The target is Regulator of rDNA transcription protein 13 from Saccharomyces cerevisiae, possibly just one domain of it.

Target sequence: MKCLYILSGHTDRIYSTIYDHERKRCISASMDTTIRIWDLENIRNNGECSYATNSASPCAKILGAMYTLRGHRALVGLLGLSDKFLVSASVDGSIRCWDANTYFLKHFFDHTQLNTITALHVSDEVLVSGSEGLLNIYDLNSGLLVRSDTLSGADNVWNVSFKDNTLVAAVERDKRNLLEILDFS

Starting design, a 93-residue helical minibinder: NDDDDSLSLRQRRFYRALAISNLKFLRNEVKELAAEVGVESEEEREELEELEREYNKVKKKYLDDPDSVSDEEIKKVKKLAKRLIKKFKKRRR

Predicted structure:
């Protein structure tokens, strides 16, 4: 096992990471309210080898972030990535949709009336977001809310997956953990 | 099932951390709004003090043992904070 890179820049705990395999980029979200992007394909060498602080950690390159995405007002806890979109969700209940290639902001969503967003599904067409008792579906191309309040009565939504008009949600109802499958066709 | 129990515990701790961070955000939002629009009654002052007490109680319990904080305790503080946010936002305009 060999440490190749140290990705420096965040100033507080990192809660979510994604490796964008196609673009060879690392994407991270932090308690410092930022999202940072590191380019691993076209590595810009700072001319420095990382400090050899012990014999078990071979010299690794220290890389600065390619981009820093700002705008969230609180901890960014969740990320989702598709070919076209990068989506970030904050504990303040807001969601931001960024272009996956250029990282310009495309949409802002206020999903949860100040509830923590606990589940995201992102495709090239659809965003599904879940929080306490609330699951919303957005069209990412138009930026419009398509369906709200899809899971009536659920106490929490822990995970979602959406494909071919079928939604699978991991929910908590009355202290039971269930998988709920919804057909939208 | 055994794998689900271990992963579920780590996921619960993650979501608990998000929930506590949400409470911190809401409490700070209440304080900012109250400073902006002003506290106009003894009742409002008492509600603000209650929010601070309940938030600090939950925060202390979380720092001592994250697994000890219940969803009900978190929801109680969140409900109080949201009620105050709605009240102050209406007066802002």
């Amino acid at each position: 096992m060999k440490c190749l890179y140290i990705l420096s820049g965040h100033t507080d705990r990192i809660y979510s990471t994604i490796y964008d395999h196609e673009r060879k980029r690392c994407i991270s979200a932090s308690m410092d309210t930022t999202i940072r992007i590191w380019d691993l394909e076209n590595i810009r060498n700072n001319g420095e080898c990382s400090y050899a602080t012990n014999s078990a950690s071979p010299c690794a390159k220290i890389l600065g972030a390619m981009y820093t995405l700002r705008g969230h007002r609180a901890l960014v806890g969740l990320l989702g990535l598709s070919d076209k979109f990068l989506v970030s969700a904050s504990v303040d209940g807001s969601i931001r949709c960024w272009d996956a290639n250029t990282y310009f902001l495309k949409h802002f969503f206020d999903h949860t009336q100040l509830n923590t967003i606990t589940a995201l599904h992102v495709s090239d067409e659809v965003l599904v977001s879940g929080s306490e008792g609330l699951l919303n579906i957005y069209d990412l191309n138009s930026g419009l809310l398509v369906r709200s309040d899809t899971l009536s009565g659920a106490d929490n939504v822990w995970n979602v997956s959406f494909k071919d008009n079928t939604l699978v949600a991991a929910v908590e109802r009355d202290k039971r953990n269930l998988l709920e499958i919804l057909d939208f066709s | 099932n055994d794998d689900d129990d271990s992963l579920s515990l780590r996921q619960r701790r993650f979501y608990r951390a998000l929930a506590i961070s949400n409470l911190k955000f809401l409490r700070n939002e209440v304080k900012e709004l109250a400073a902006e629009v002003g506290v106009e009654s003894e009742e409002e002052r008492e509600e603000l003090e209650e929010l601070e007490r309940e938030y600090n109680k939950v925060k202390k319990k979380y720092l001592d043992d994250p697994d000890s904080v219940s969803d009900e305790e978190i929801k109680k503080v969140k409900k109080l904070a949201k009620r105050l946010i709605k009240k102050f936002k209406k007066r802002r305009r």

The site spans target strands and loops, with hydrophobic side chains (Tyr15, Leu75, Leu78, Val91, Leu114, Trp158) alongside polar and charged ones (Arg73, Asn115, Thr116, Glu132). All structures and binding outcomes here are computed, not measured.

Each mutant is made from and compared with the reference, the best design so far. Below, residues belong to the binder unless marked as the target's; both chains begin with a Tyr15.

Problem: Phe14 rests against target Tyr15 and Leu78, and Leu18 against target Leu75, Val91 and Thr116. Can you put tyrosine in place of Phe14 and lysine in place of Leu18 without losing predicted binding?

Solution: No, predicted binding drops, and the reference stays. No reliable pose emerges. Both replacements bring polar groups to a greasy surface, a plausible cost.

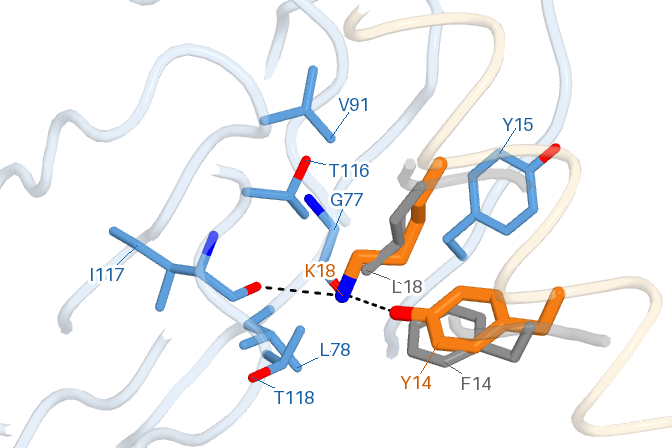
Lysine in place of Leu18 and tyrosine in place of Phe14 (old side chains gray, new orange), with target Tyr15, Leu78, Val91 and Thr116 in blue. Each close-up shows one of several predicted models, with close polar atoms joined by dashes; only those that persist from model to model count as bonds in the text.

Problem: Ser21 touches target Leu75 and Val91, Glu32 pairs with target Arg73, and Lys59 has no lasting contact. How do glycine in place of Ser21, lysine in place of Glu32 and alanine in place of Lys59 alter recognition?

Solution: Predicted recognition improves, and all three replacements enter the reference. The contacts do not explain why: Gly21 only grazes target Val91, and Lys32 puts a positive charge beside the positive target Arg73.

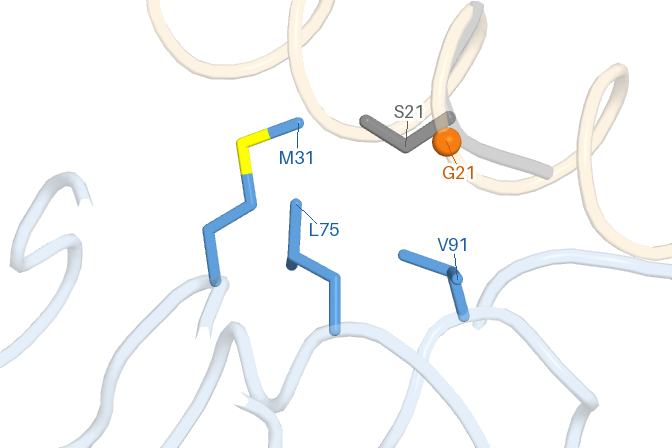
Glycine in place of Ser21, with target Met31, Leu75 and Val91.

Problem: Phe25 lies against target Asp92, while Lys82 touches target Leu114 and hydrogen-bonds to target Asn115. Do tyrosine in place of Phe25 and histidine in place of Lys82 undermine the reference?

Solution: No, the mutant is predicted to keep pace, though it is not adopted. Tyr25 adds contact with target Ala74, and His82 keeps the packing but loses the hydrogen bond. These effects may offset each other.

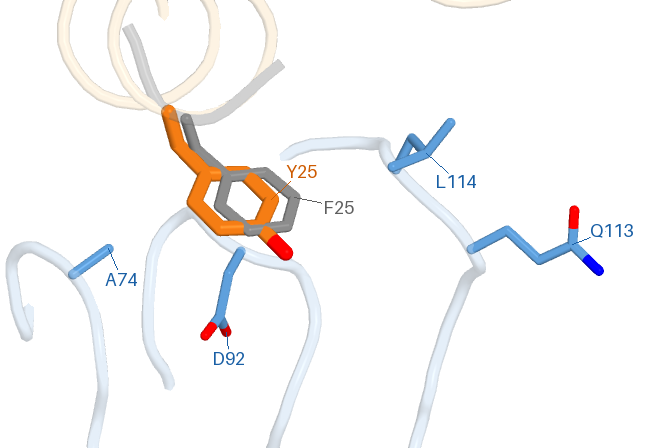
Tyrosine in place of Phe25, with target Ala74 and Asp92.

Problem: Lys32 sits near target Arg73, and Lys78 bonds with target Asn115 and Glu132. What is the expected outcome of threonine in place of Lys32 and serine in place of Lys78?

Solution: Diminished binding is expected, so both lysines stay. Neither new residue holds a target contact. Serine is probably too short to reach, and the lost salt bridge to target Glu132 may outweigh any relief of repulsion at position 32.

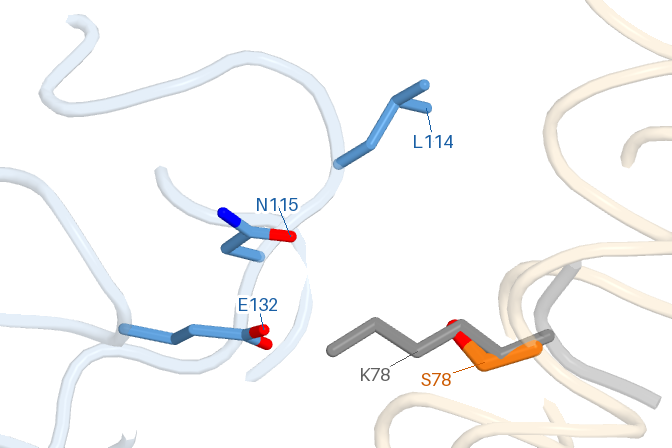
Serine in place of Lys78, with target Asn115 and Glu132.

Problem: Leu7 touches target Trp158, and Leu18 meets target Val91 and Thr116. Can you safely order tyrosine in place of Leu7 and glutamine in place of Leu18?

Solution: No, predicted binding falls sharply, and the mutant is dropped. It cannot be placed on the target with confidence. A polar residue at position 18 is again a suspect, though Tyr7 may contribute.

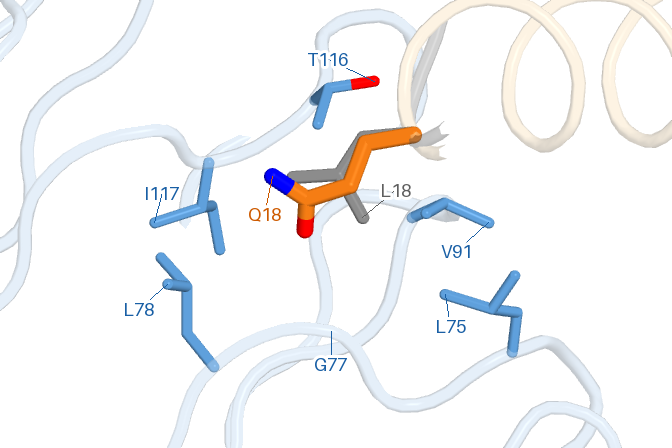
Glutamine in place of Leu18, with target Leu75, Val91 and Thr116.

Problem: Binder Tyr15 leans on target Thr118 and Trp158, Gly21 grazes target Val91, Lys32 neighbours target Arg73, and Glu46 has no stable contact. How does recognition change with phenylalanine in place of Tyr15, serine in place of Gly21, glutamate in place of Lys32 and arginine in place of Glu46?

Solution: Modelled recognition is about the same, and the reference stands. Phe15 keeps both ring contacts, suggesting the hydroxyl is dispensable. Ser21 and Glu32 regain their original contacts, while Lys82 slips off target Leu114.

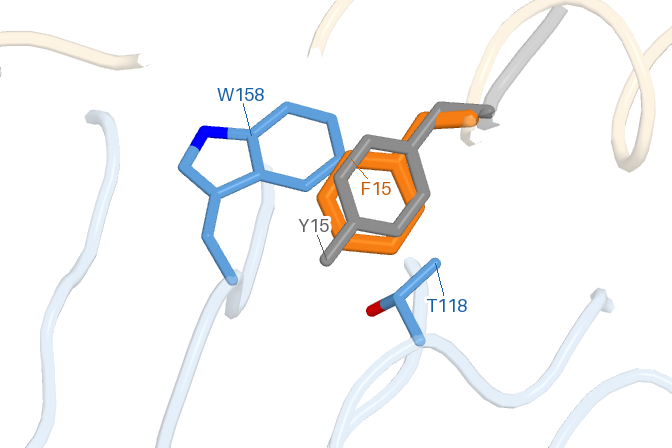
Phenylalanine in place of binder Tyr15, with target Thr118 and Trp158.

Problem: Binder Tyr15 meets target Thr118 and Trp158, Ala17 meets target Tyr15, Lys82 meets target Leu114 and Asn115, and Tyr55 has no regular partner. Do leucine in place of Tyr15, glutamate in place of Ala17, phenylalanine in place of Tyr55 and arginine in place of Lys82 undermine the reference?

Solution: No, predicted binding keeps pace, but nothing is carried forward. Leu15 preserves the packing, Glu17 bonds with target Arg13 and Tyr15, and Arg82 adds backbone hydrogen bonds. Arg82 also takes over target Glu132 from Lys78, so part of the apparent gain may be a mere exchange.

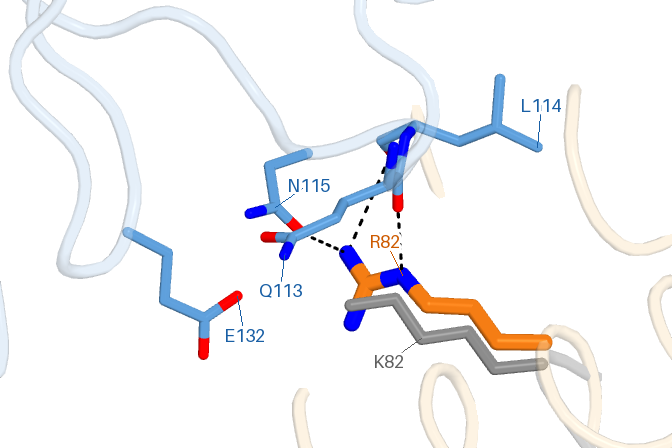
Arginine in place of Lys82, with target Gln113, Leu114, Asn115 and Glu132.

Problem: Gly21 brushes target Val91, while Ile20, Lys31 and Lys89 lack lasting contacts. What should you expect from valine in place of Ile20, serine in place of Gly21 and arginine in place of both lysines?

Solution: Binding is expected to stay about level, and the reference is retained. Ser21 settles against target Val91 and Arg89 skims target Gln113 and Leu114, but Lys82 loses its packing. These small shifts may cancel.

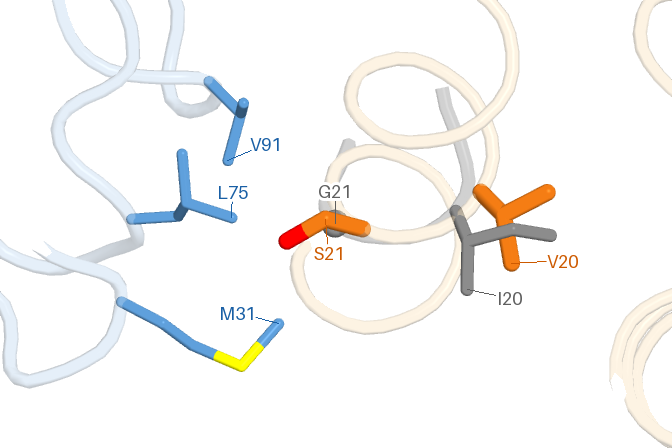
Serine in place of Gly21 and valine in place of Ile20, with target Met31, Leu75 and Val91.

Problem: Asn22 hydrogen-bonds to the backbone of target Val91 and Leu114, and Phe25 touches target Asp92. Can you order tryptophan in place of Asn22 and histidine in place of Phe25 without worry?

Solution: No, predicted binding drops steeply, and neither is kept. There is no trustworthy pose to inspect. A bulky indole probably cannot reproduce the small amide's backbone bonds, although His25 may share the blame.

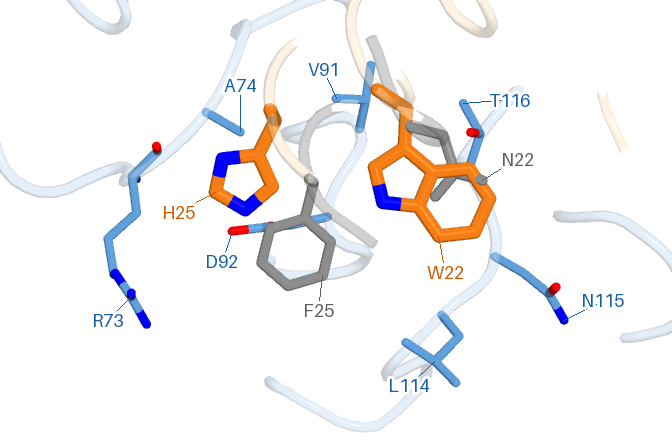
Tryptophan in place of Asn22 and histidine in place of Phe25, with target Val91, Asp92 and Leu114.

Problem: Binder Tyr15 lies on target Thr118 and Trp158, and Gly21 just reaches target Val91. How do phenylalanine in place of Tyr15 and serine in place of Gly21, with no other replacements, alter recognition?

Solution: Predicted recognition improves slightly, making this the reference. Phe15 keeps its partners, Ser21 fits against target Leu75 and Val91, Leu18 regains target Leu75, and Phe25 regains target Arg73. Snugger packing along the first helix may account for the gain.

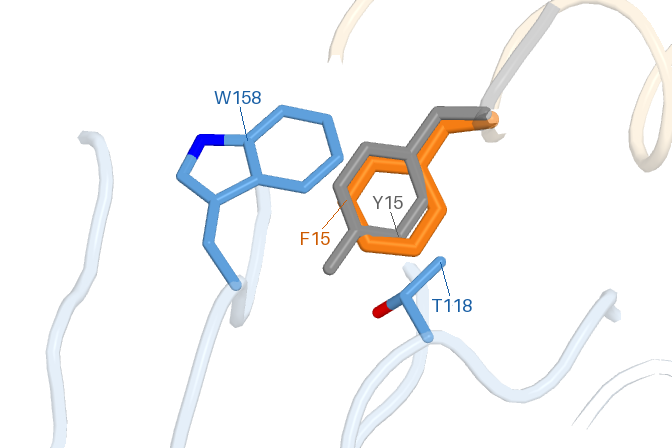
Phenylalanine in place of binder Tyr15, with target Thr118 and Trp158.

Problem: Gln11 has no persistent contact, and Ser21 nestles against target Leu75 and Val91. Do tryptophan in place of Gln11 and threonine in place of Ser21 undermine the reference?

Solution: Yes, predicted binding suffers badly, and the mutant is set aside. No dependable pose appears. Position 21 may lack room for a branched side chain, or the large tryptophan may interfere.

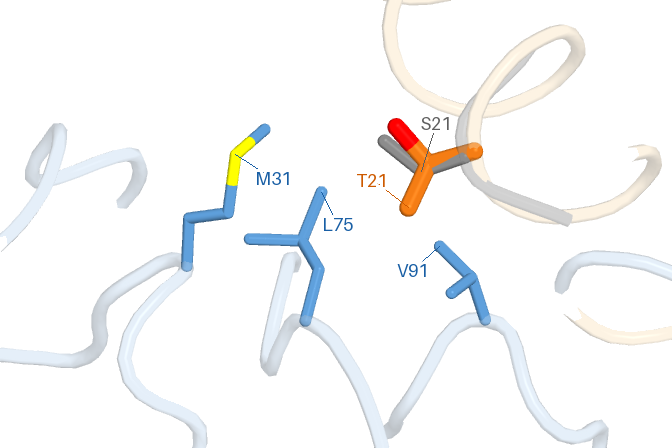
Threonine in place of Ser21, with target Met31, Leu75 and Val91.

Problem: Leu18 contacts target Leu75, Val91 and Thr116, whereas Val37 and Ile74 have no stable target partners. What is the expected outcome of phenylalanine in place of Leu18, isoleucine in place of Val37 and valine in place of Ile74?

Solution: Expected binding is essentially unchanged, as is the reference. Phe18 additionally reaches target Tyr15, Gly77 and Leu78, but Phe14 loses target Leu78. The larger ring seems to take over surface its neighbour already covers.

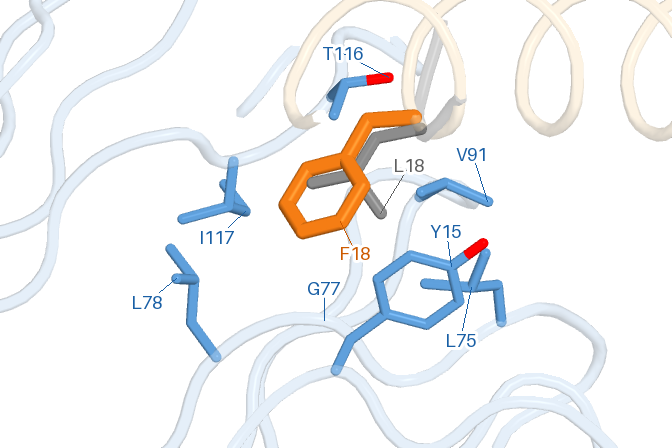
Phenylalanine in place of Leu18, with target Tyr15, Leu75, Leu78 and Val91.

Problem: Ala17 touches target Tyr15, while Ser6, Asp65 and Lys89 make no lasting contact. Can you safely order glycine in place of Ser6, valine in place of Ala17, asparagine in place of Asp65 and arginine in place of Lys89?

Solution: Yes, binding is predicted to improve, and all four join the reference. Val17 lies against target Tyr15, Arg89 brushes target Leu114, and Asn22 gains a hydrogen bond to target Thr116. Valine may cover the aromatic ring better, but this mutant cannot assign credit.

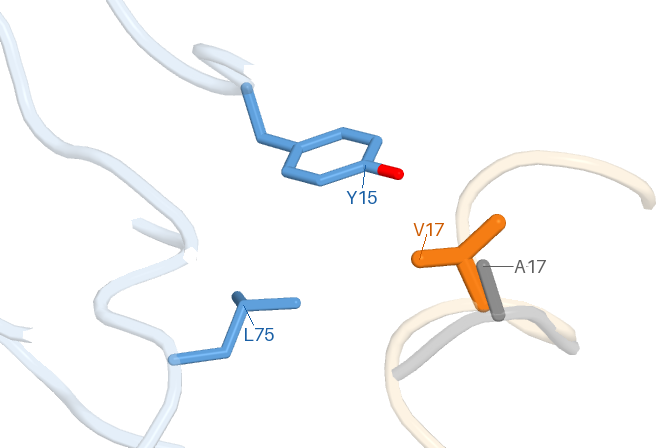
Valine in place of Ala17, with target Tyr15 and Leu75.

Problem: Phe14 and Val17 share target Tyr15, Phe14 also meets target Leu78, and Arg93 has no regular partner. How do tyrosine in place of Phe14, alanine in place of Val17 and glutamine in place of Arg93 alter recognition?

Solution: Modelled recognition worsens greatly, so the reference holds. Tyr14 trades target Leu78 for a hydrogen bond to the backbone of target Gly77, and Ala17 scarcely reaches target Tyr15. The new bond apparently cannot repay the lost packing.

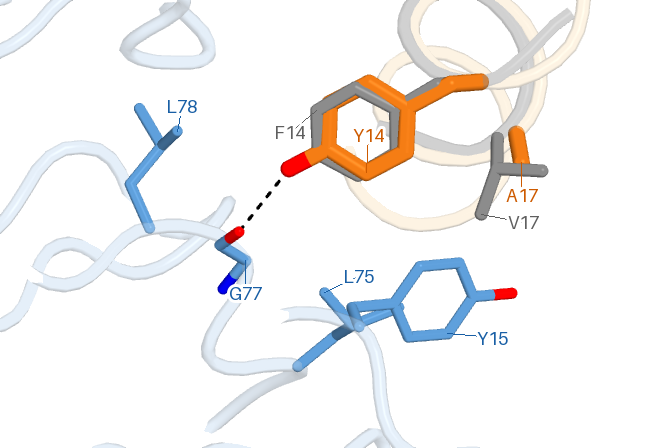
Tyrosine in place of Phe14 and alanine in place of Val17, with target Tyr15, Gly77 and Leu78.

Problem: Neither Asp5, in a loop, nor Arg10, in the first helix, consistently touches the target. Do serine in place of Asp5 and proline in place of Arg10 undermine the reference?

Solution: No, computed binding keeps pace, without displacing the reference. Asp4 and Ser5 make backbone hydrogen bonds with target Asn177, while Asn22 loses target Thr116. Proline may be tolerated because it sits early in the helix.

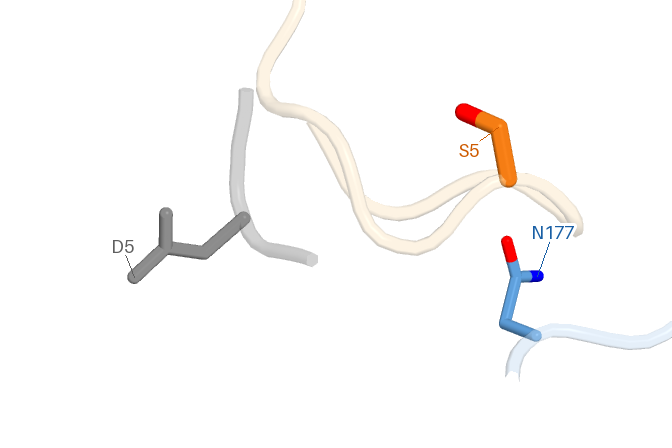
Serine in place of Asp5 near target Asn177, with the old binder laid onto the new pose.

Problem: Phe14 and Val17 cover target Tyr15, Arg89 grazes target Leu114, and Asn65 lacks a stable contact. What should you expect from tyrosine in place of Phe14, alanine in place of Val17, aspartate in place of Asn65 and glycine in place of Arg89?

Solution: Much weaker binding is predicted, and none is kept. Tyr14 again leaves target Leu78 to bond with target Gly77, Ala17 hardly meets target Tyr15, and Gly89 holds no contact. The repeated pattern suggests that packing at positions 14 and 17 matters.

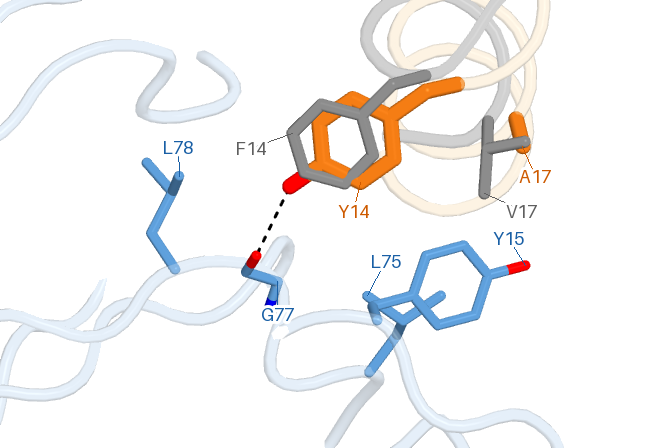
Tyrosine in place of Phe14 and alanine in place of Val17, with target Tyr15, Leu75, Gly77 and Leu78.

Problem: Val17 touches target Tyr15 and Lys32 lies near target Arg73, while Lys31 and Leu63 have no lasting contacts. Is it safe to order alanine in place of Val17, arginine in place of Lys31, and glutamate in place of both Lys32 and Leu63?

Solution: No, predicted binding falls far below the reference, which stays. Glu32 restores the salt bridge and Ala17 still meets target Tyr15, but Asn22 loses target Thr116. The smaller alanine may be costly, and Glu63 might unsettle the binder's own fold.

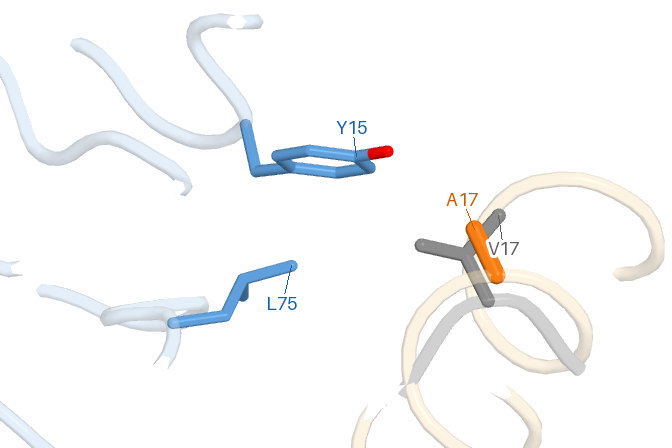
Alanine in place of Val17, with target Tyr15 and Leu75.

Problem: Val17 rests on target Tyr15, and Ile74, in the third helix, has no persistent target contact. How do alanine in place of Val17 and valine in place of Ile74 alter recognition?

Solution: Predicted recognition worsens, and the reference remains. Ala17 still touches target Tyr15, but Asn22 again loses target Thr116. Since Val74 also appears in a neutral mutant, losing Val17 is the likelier cause.

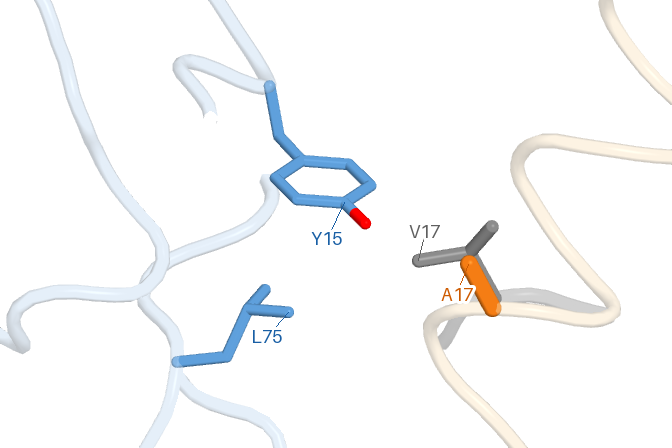
Alanine in place of Val17, beside target Tyr15 and Leu75.

The best design overall carries Gly6, Phe15, Val17, Lys32, Ala59, Asn65 and Arg89, with Ser21 restored. It is predicted to bind far better than the start, although confidence in its modelled interface is moderate.

Final sequence: NDDDDGLSLRQRRFFRVLAISNLKFLRNEVKKLAAEVGVESEEEREELEELEREYNKVAKKYLDNPDSVSDEEIKKVKKLAKRLIKKFRKRRR

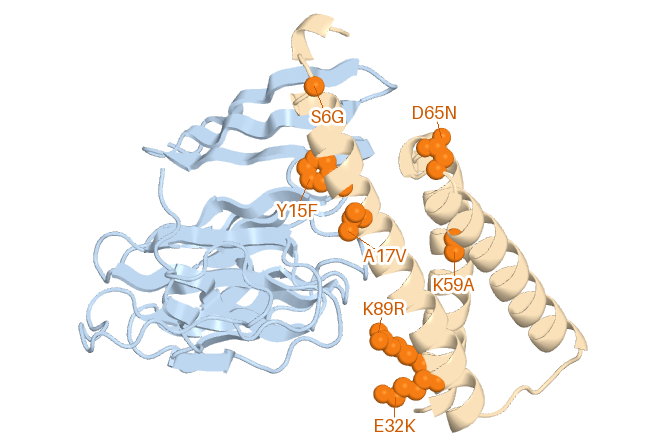
The final complex, with the target pale blue, the binder pale orange and side chains that differ from the start as orange spheres.

The predictions favor a hydrophobic face on the first helix: Phe14 and Val17 on target Tyr15, an aromatic residue or leucine at position 15 on target Trp158, and leucine or phenylalanine at 18 on target Val91. Further along, they favor a small residue at 21, Asn22 for backbone hydrogen bonds, and phenylalanine or tyrosine at 25. Leu26, Lys82 and Ile85 gather around target Leu114, while Glu29 and Lys78 pair with target Arg73 and Glu132, respectively. Position 82 also tolerates histidine or arginine.

They disfavor mutants with tyrosine at 14, a return to alanine at 17, polar residues at 18, threonine at 21, tryptophan at 22 or serine at 78. Each comes with other replacements, so these cautions are inferences. Overall, the predictions favor preserving close hydrophobic packing over simply adding salt bridges or hydrogen bonds.